Mutations in a nanobody directed at a putative Fis-like DNA-binding protein

The nanobody covered a mostly helical surface of its target, a putative Fis-like DNA-binding protein from Gammaproteobacteria, where nonpolar side chains lay among charged and polar ones. All structures and binding outcomes came from computation, with no experimental measurement.

Target sequence: MDRAVRHYFAQLQGEQPSQVYDMVLAEMEKPLLSVVLEYTRGNQTRAAEILGLNRGTLRKKLKAHGLMSE

Starting nanobody sequence: QVQLQESGGGLVQAGGSLRLSCAASGSIGGIVLTGWYRQAPGKEREFVAGINVFGSTYYADSVKGRFTISRDNAKNTVYLQMNSLKPEDTAVYYCAVTKKYAEPGEEYRASTYSYWGQGTQVTVSS

Predicted complex (target, then binder):
């Protein structure tokens, strides 16, 4: 993650950085959700428990990241 | 401000391969997402693949396993390697970029992208 964030700042070429917090969190979030879904074999209720999220919140995030939720 | 030039299109037989290139020039700093779209005659433009500034990739279901998007930061060029081509892949292929953060899922929306290339024709014969 450190290298990826450093790369972002290094390639700005004078552009102002913006929305960096949300951008980096979304990038980290995708692999986290993917690994936990794999661990629970697709069980979203169990994944939500492991992640400390309510199920509605988890489903929104899974849908947004294209991780095949119902 | 950002100029995009696609290349590498052409005529190829079904089962063949092509590699498309999208070279960016001008005010290219701060690009956070590059995407490939295609438009077949009589159809709406559709998302094909995307790559963000962190290297994460996105693919339409119709091309997963056959197409690979990649980026050469030194050349400011994004590539689309297209393998196992089918007649259904025949279209004008466009590259597009944005400097604005795209929320998860918005990578697939054409409105997310601010700058577009002129397109390169890919024709797959049977």
């Amino acid at each position: 993650m450190d290298r990826a964030v450093r790369h972002y700042f290094a390639q700005l070429q004078g552009e102002q950085p913006s929305q960096v917090y949300d951008m980096v969190l979304a990038e980290m979030e995708k692999p986290l959700l993917s690994v936990v879904l794999e661990y629970t074999r697709g069980n979203q209720t169990r994944a939500a428990e492991i992640l400390g999220l309510n199920r509605g919140t988890l489903r929104k995030k899974l849908k947004a990241h294209g991780l095949m939720s119902e | 401000q950002v100029q995009l030039q696609e290349s590498g299109g052409g005529l190829v037989q079904a089962g063949g391969s092509l590699r498309l290139s999208c070279a960016a020039s001008g005010s290219i700093g701060g690009i956070v997402l590059t995407g490939w779209y295609r438009q077949a005659p009589g159809k709406e433009r559709e998302f094909v693949a995307g790559i963000n500034v962190f290297g994460s990739t996105y693919y339409a279901d119709s091309v997963k396993g056959r197409f690979t998007i990649s980026r050469d930061n030194a050349k400011n060029t994004v590539y689309l390697q297209m393998n196992s081509l089918k007649p259904e892949d025949t279209a004008v292929y466009y590259c597009a970029v944005t400097k604005k953060y795209a929320e998860p899922g918005e990578e697939y929306r054409a409105s997310t992208y601010s700058y577009w290339g002129q397109g390169t024709q890919v024709t797959v014969s049977s």

Residues are numbered sequentially along each chain, without an antibody numbering scheme, and mutations always refer to the binder. Initially, binder V32 (CDR1) and V53 and F54 (CDR2) lay against a patch formed by target A4, Y8, Q11 and M23, while binder N52 and S56 hydrogen-bonded to target E27. CDR3 stretched from target E15 to H65.

After the first step, G to F at position 30, T to V at 57 and P to R at 104, the binder showed a large predicted loss in affinity relative to the starting design. No reliable complex emerged. Binder G30 had hydrogen-bonded to target Q11, T57 had grazed target K30, and P104 had rested on target A26, A64 and H65. The bulkier replacements may have crowded these sites, but none was tested alone.

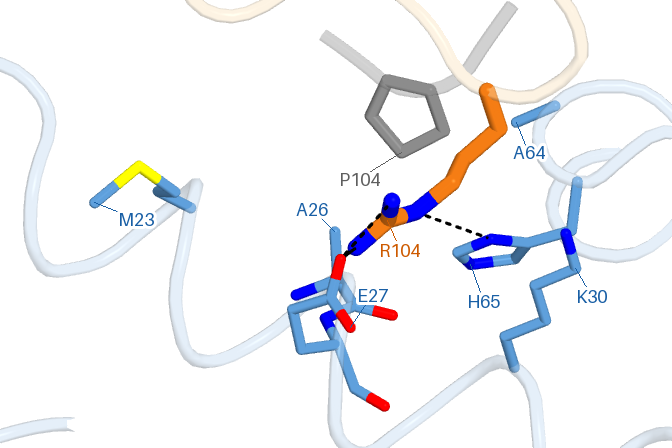
P to R at position 104 near target A26, A64 and H65, with the old side chain gray, the new one orange and target residues blue. Here and below, any dashes link polar atoms that lie close in one sampled model; the text follows the consensus of the predictions, so the two can differ.

For G to A at position 105, the prediction was that binding went up. This CDR3 residue, previously just brushing target A64, formed a backbone-to-backbone hydrogen bond with it. Alanine is less flexible than glycine and may have steadied the loop. The mutation was carried forward.

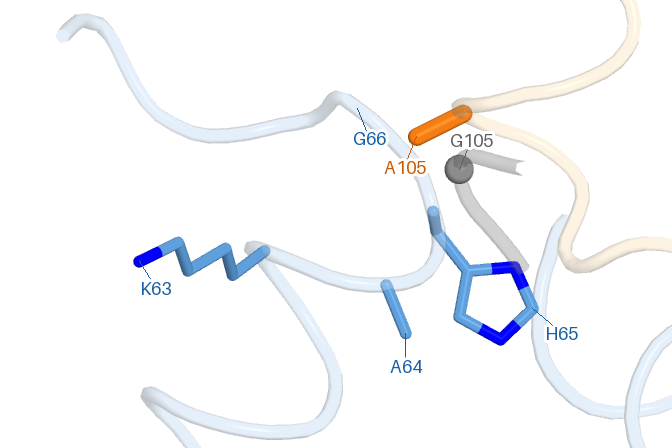
G to A at position 105, beside target K63, A64, H65 and G66.

In silico, I to L at position 31, S to T at 56 and E to F at 103 lowered affinity. Binder residue 31 still skimmed target Q11, 56 still bonded to target E27, and 103 still lay on target A64, so the contacts did not explain the loss.

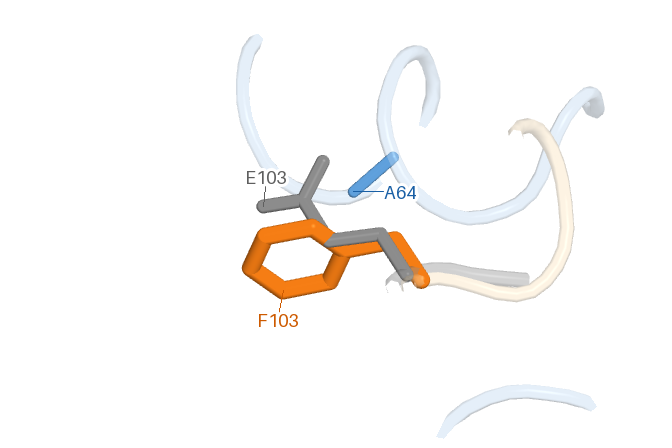
E to F at position 103, beside target A64.

The binder with S to Y at position 56 was expected to bind less avidly than the best design so far. Tyrosine leaned on target K30 but gave up the hydrogen bond to target E27, and binder E107 came near that same acidic residue. The lost bond and like-charge repulsion may both have contributed.

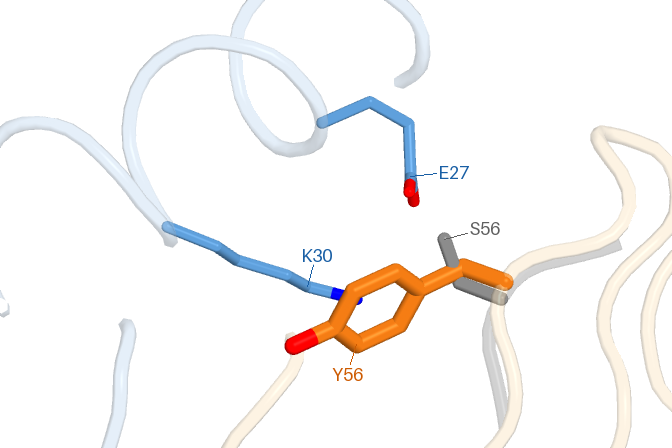
S to Y at position 56, with target E27 and K30.

After I to T at position 28, predicted affinity was on a par with the best design so far. Either side chain made only glancing contact with target Q11 and Q13, suggesting little role for this CDR1 position. Isoleucine was retained.

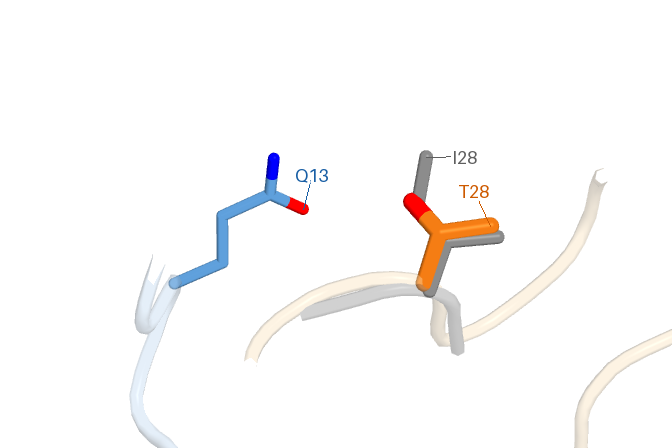
I to T at position 28, near target Q13.

The prediction for V to W at position 32, S to D at 56 and A to P at 105 was that binding fell sharply, with no dependable pose. Each was a plausible cause. Tryptophan could overfill the space against target Y8 and M23, aspartate could repel target E27, and proline could distort the backbone that bonded to target A64.

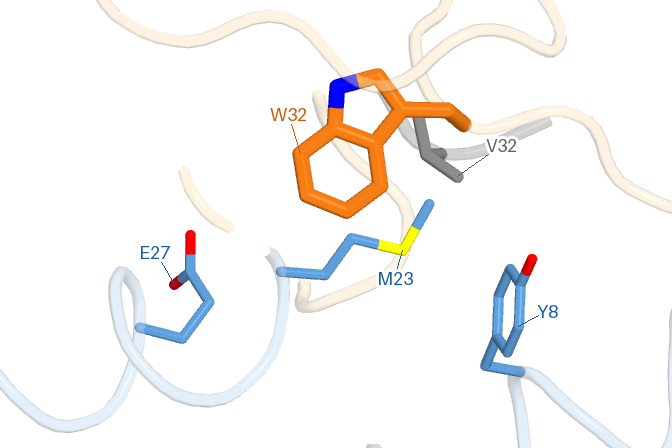
V to W at position 32, with target Y8, M23 and E27.

In silico, F to G at position 54 greatly lowered affinity and left no credible complex. The ring had covered target A4, M23, V24 and E27. Glycine offers no side chain to bury, so this CDR2 packing appeared central to the interface.

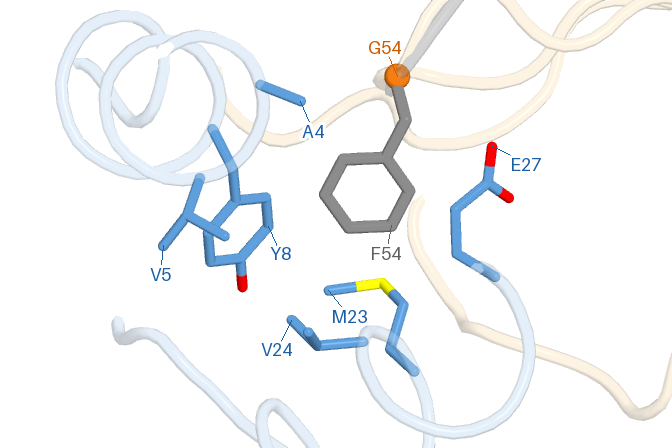
F to G at position 54, laid onto the earlier design's pose, with target A4, M23, V24 and E27.

The binder with Y to F at position 58 was predicted to bind more avidly than the best design so far, and replaced it. Neither ring made lasting contact with the target, but binder E107 gained a salt bridge to target K30. Removing the hydroxyl may therefore have acted indirectly, through the arrangement of the loops.

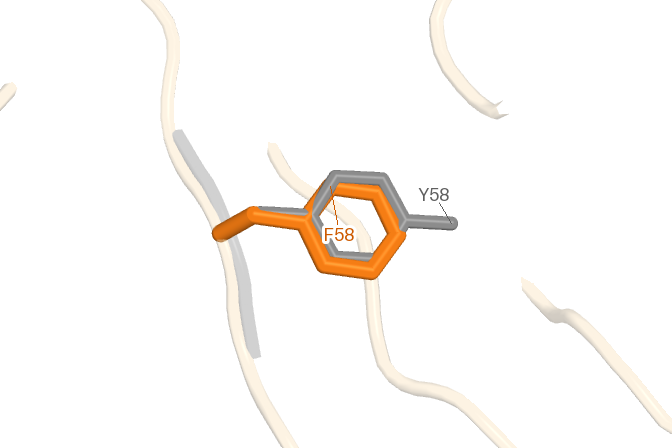
Y to F at position 58, with no target residue close enough to be drawn.

After V to W at position 53 and S to Y at 56, the binder showed a further predicted gain in affinity. Valine had touched target Y8 and Q11, whereas tryptophan spread across target A4, V5, Y8, M23, V24 and E27. Binder F54 yielded target M23 and V24 and picked up M1, while binder Y56 again traded target E27 for K30. Since that tyrosine alone had been unfavorable earlier, burial of the large indole ring was the likelier source of the gain. Both mutations were kept.

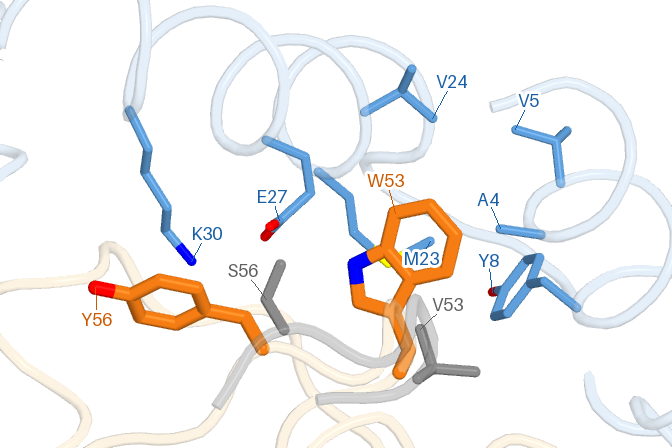
V to W at position 53 and S to Y at 56, with target A4, V5, Y8, M23, V24, E27 and K30.

For V to L at position 32 and E to R at 103, predicted binding was flat. Leucine preserved the packing on target Y8 and M23, and arginine stayed on target A64 while adding a salt bridge to target E70. Such a bridge at the chain's end may be too exposed to add much. Neither mutation was adopted.

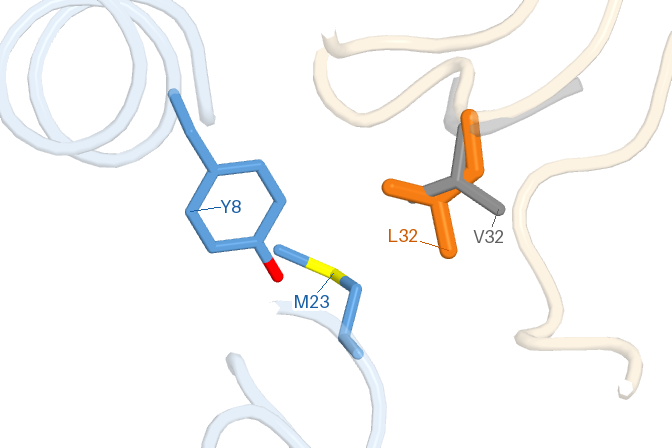
V to L at position 32, with target Y8 and M23.

In silico, G to N at position 30 and E to R at 103 left affinity about the same. Asparagine exchanged the backbone bond with target Q11 for packing on target E15 and a hydrogen bond to the target Q16 backbone, and arginine again reached target E70. Binder V32 lost its packing on target Y8, so gains and losses may have balanced. The pair was set aside.

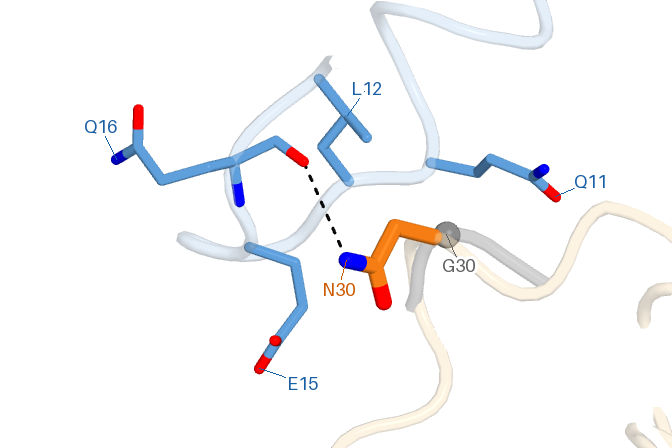
G to N at position 30, with target Q11, L12, E15 and Q16.

The binder with W to K at position 53, Y to S at 56 and T to D at 98 was expected to bind far less avidly, and could not be placed with confidence. Binder S56 had been tolerated before, and T98 had no stable target contact. A charged lysine in the indole's largely nonpolar site was the main suspect, although it was not isolated.

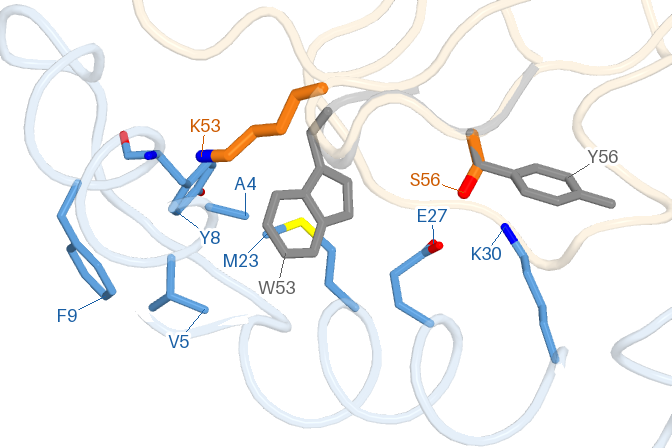
W to K at position 53 and Y to S at 56, laid onto the earlier design's pose, with target A4, V5, Y8, M23, E27 and K30.

After K to T at position 100, Y to H at 101 and E to M at 103, predicted affinity matched the best design so far, which stayed in place. Threonine only brushed target Q19. Histidine kept tyrosine's packing on target Q19, D22 and M23 and added a backbone hydrogen bond to Q19, while methionine extended from target A64 to A26 and H65. Possibly offsetting this, binder G30 lost its backbone bond with target Q11 and binder P104 left target A26.

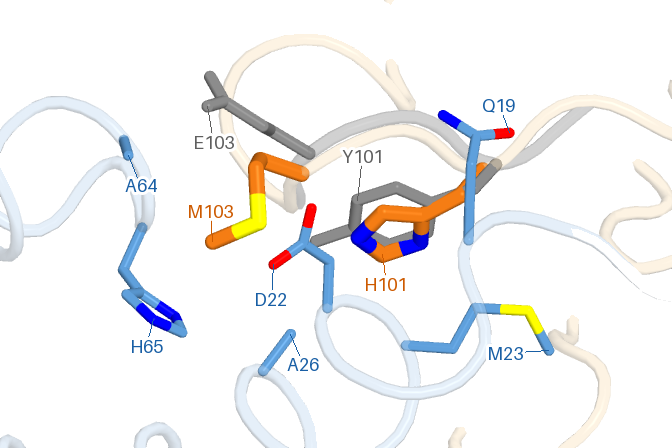
Y to H at position 101 and E to M at 103, with target Q19, D22, M23, A26, A64 and H65.

The prediction for W to L at position 53 and A to G at 105 was that binding dropped steeply, with no trustworthy pose. Leucine probably covered too little of the patch around target Y8 and M23, and glycine undid the earlier favorable change beside target A64. Their effects could not be separated.

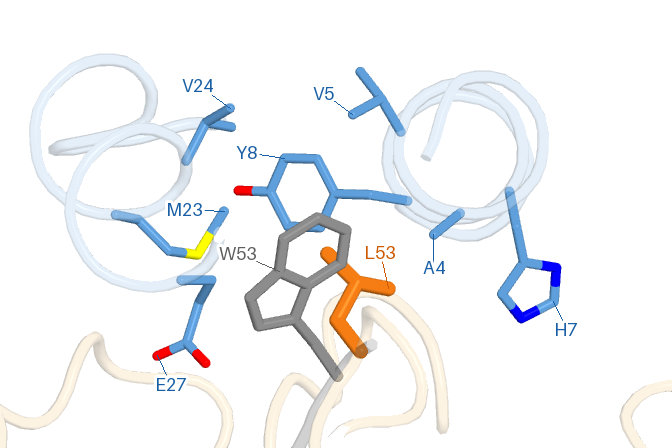
W to L at position 53, with target A4, V5, Y8, M23 and V24.

In silico, E to M at position 103 alone lowered affinity. Methionine packed only on target A64, as glutamate had, leaving the loss unexplained by contacts. Its wider reach in the earlier combination apparently depended on the accompanying mutations.

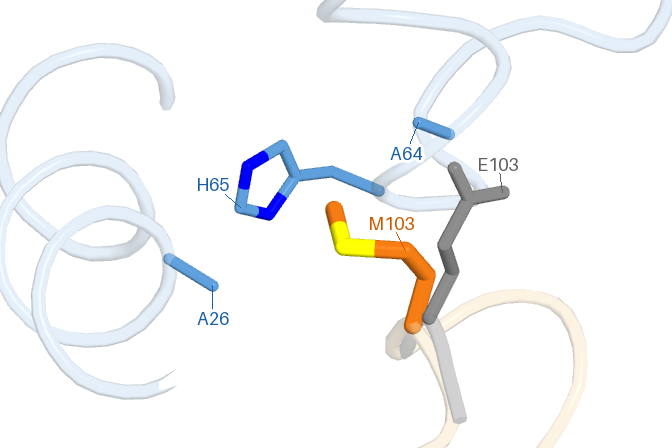
E to M at position 103, with target A26, A64 and H65.

The binder with G to T at position 29 and W to I at 53 was predicted to bind much less avidly, and no convincing complex formed. Binder G29 had skirted the target from Q11 to E15, where a branched side chain might not fit. Isoleucine, like leucine, lacked the indole's breadth, though again the cause was not isolated.

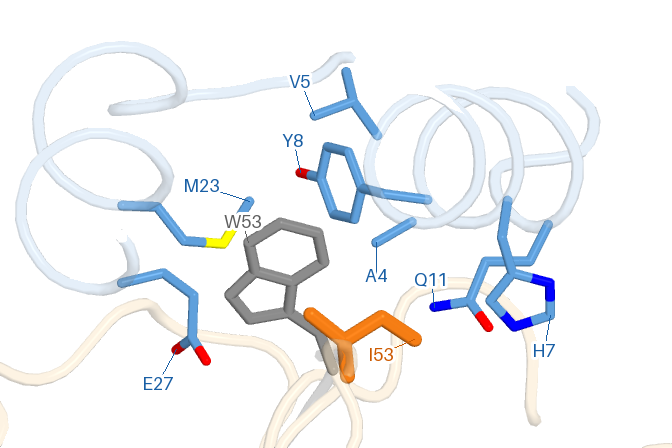
W to I at position 53, with target A4, V5, Y8, M23 and E27.

After G to S at position 30, Y to H at 101 and E to M at 103, the binder showed a predicted gain in affinity over the best design so far. In place of glycine's bond to target Q11, serine hydrogen-bonded to target E15 through both backbone and side chain, joined by the binder G29 backbone. Histidine bonded to target Q19 and the D22 backbone, methionine covered target A26, A64 and H65, and binder framework residue N73 bonded to target H7. The same CDR3 pair had been neutral alongside binder T100, which suggested a role for serine or for retaining K100. All three mutations were carried forward.

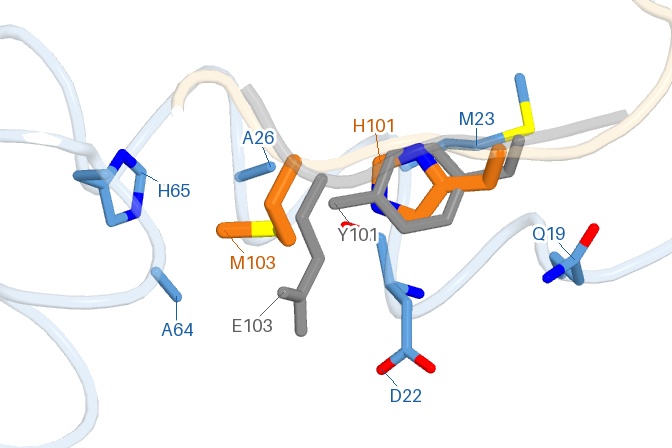
Y to H at position 101 and E to M at 103, with target Q19, D22, M23, A26, A64 and H65.

For W to F at position 53, predicted binding was down by a large margin. The smaller ring sat against target H7, Y8 and Q11, abandoning A4, V5, M23, V24 and E27. Binder F54 returned to target M23 and V24, but binder N73 lost target H7. Aromatic character alone seemed unable to replace the indole's size and shape.

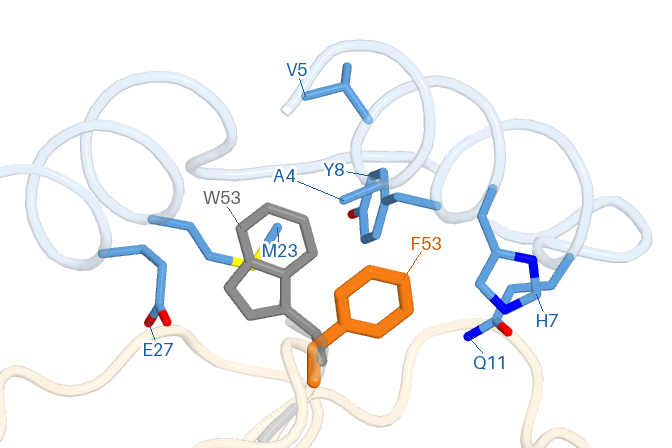
W to F at position 53, with target A4, V5, H7, Y8, Q11 and M23.

The best design overall carried S30, W53, Y56, F58, H101, M103 and A105. It was predicted to bind far better than the starting nanobody, with moderate confidence in the modelled interface.

Final nanobody sequence: QVQLQESGGGLVQAGGSLRLSCAASGSIGSIVLTGWYRQAPGKEREFVAGINWFGYTFYADSVKGRFTISRDNAKNTVYLQMNSLKPEDTAVYYCAVTKKHAMPAEEYRASTYSYWGQGTQVTVSS

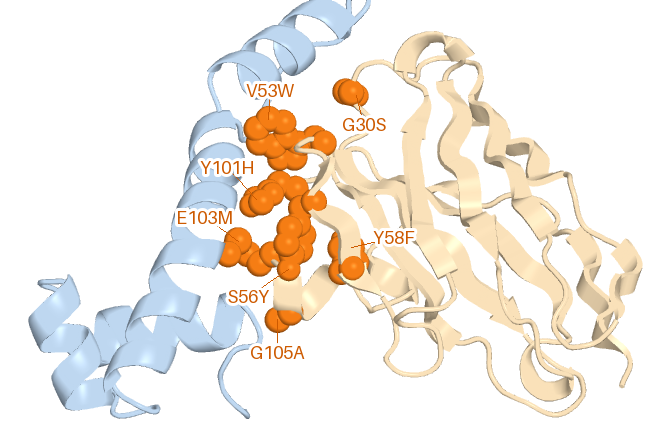
The whole final complex, with the target pale blue, the binder pale orange and side chains that differ from the start as orange spheres.

For this target, the predictions favored large aromatic side chains over the patch around target A4, V5, Y8, M23 and V24, namely tryptophan at binder position 53 with phenylalanine at 54. Around that core, the preferred design had small polar S30 and basic K99 facing target E15, N52 bonding to target E27, and a ring at 101 lying on target Q19, D22 and M23. Alanine was favored at 105 beside target A64, as was phenylalanine at 58, away from direct contact. Binder Y56 and M103 were favored only in combination, each lowering predicted affinity alone. The predictions argued most clearly against shrinking W53 or F54, and less directly against bulky aromatics at 30 or 32, an acid facing target E27, and proline at 105.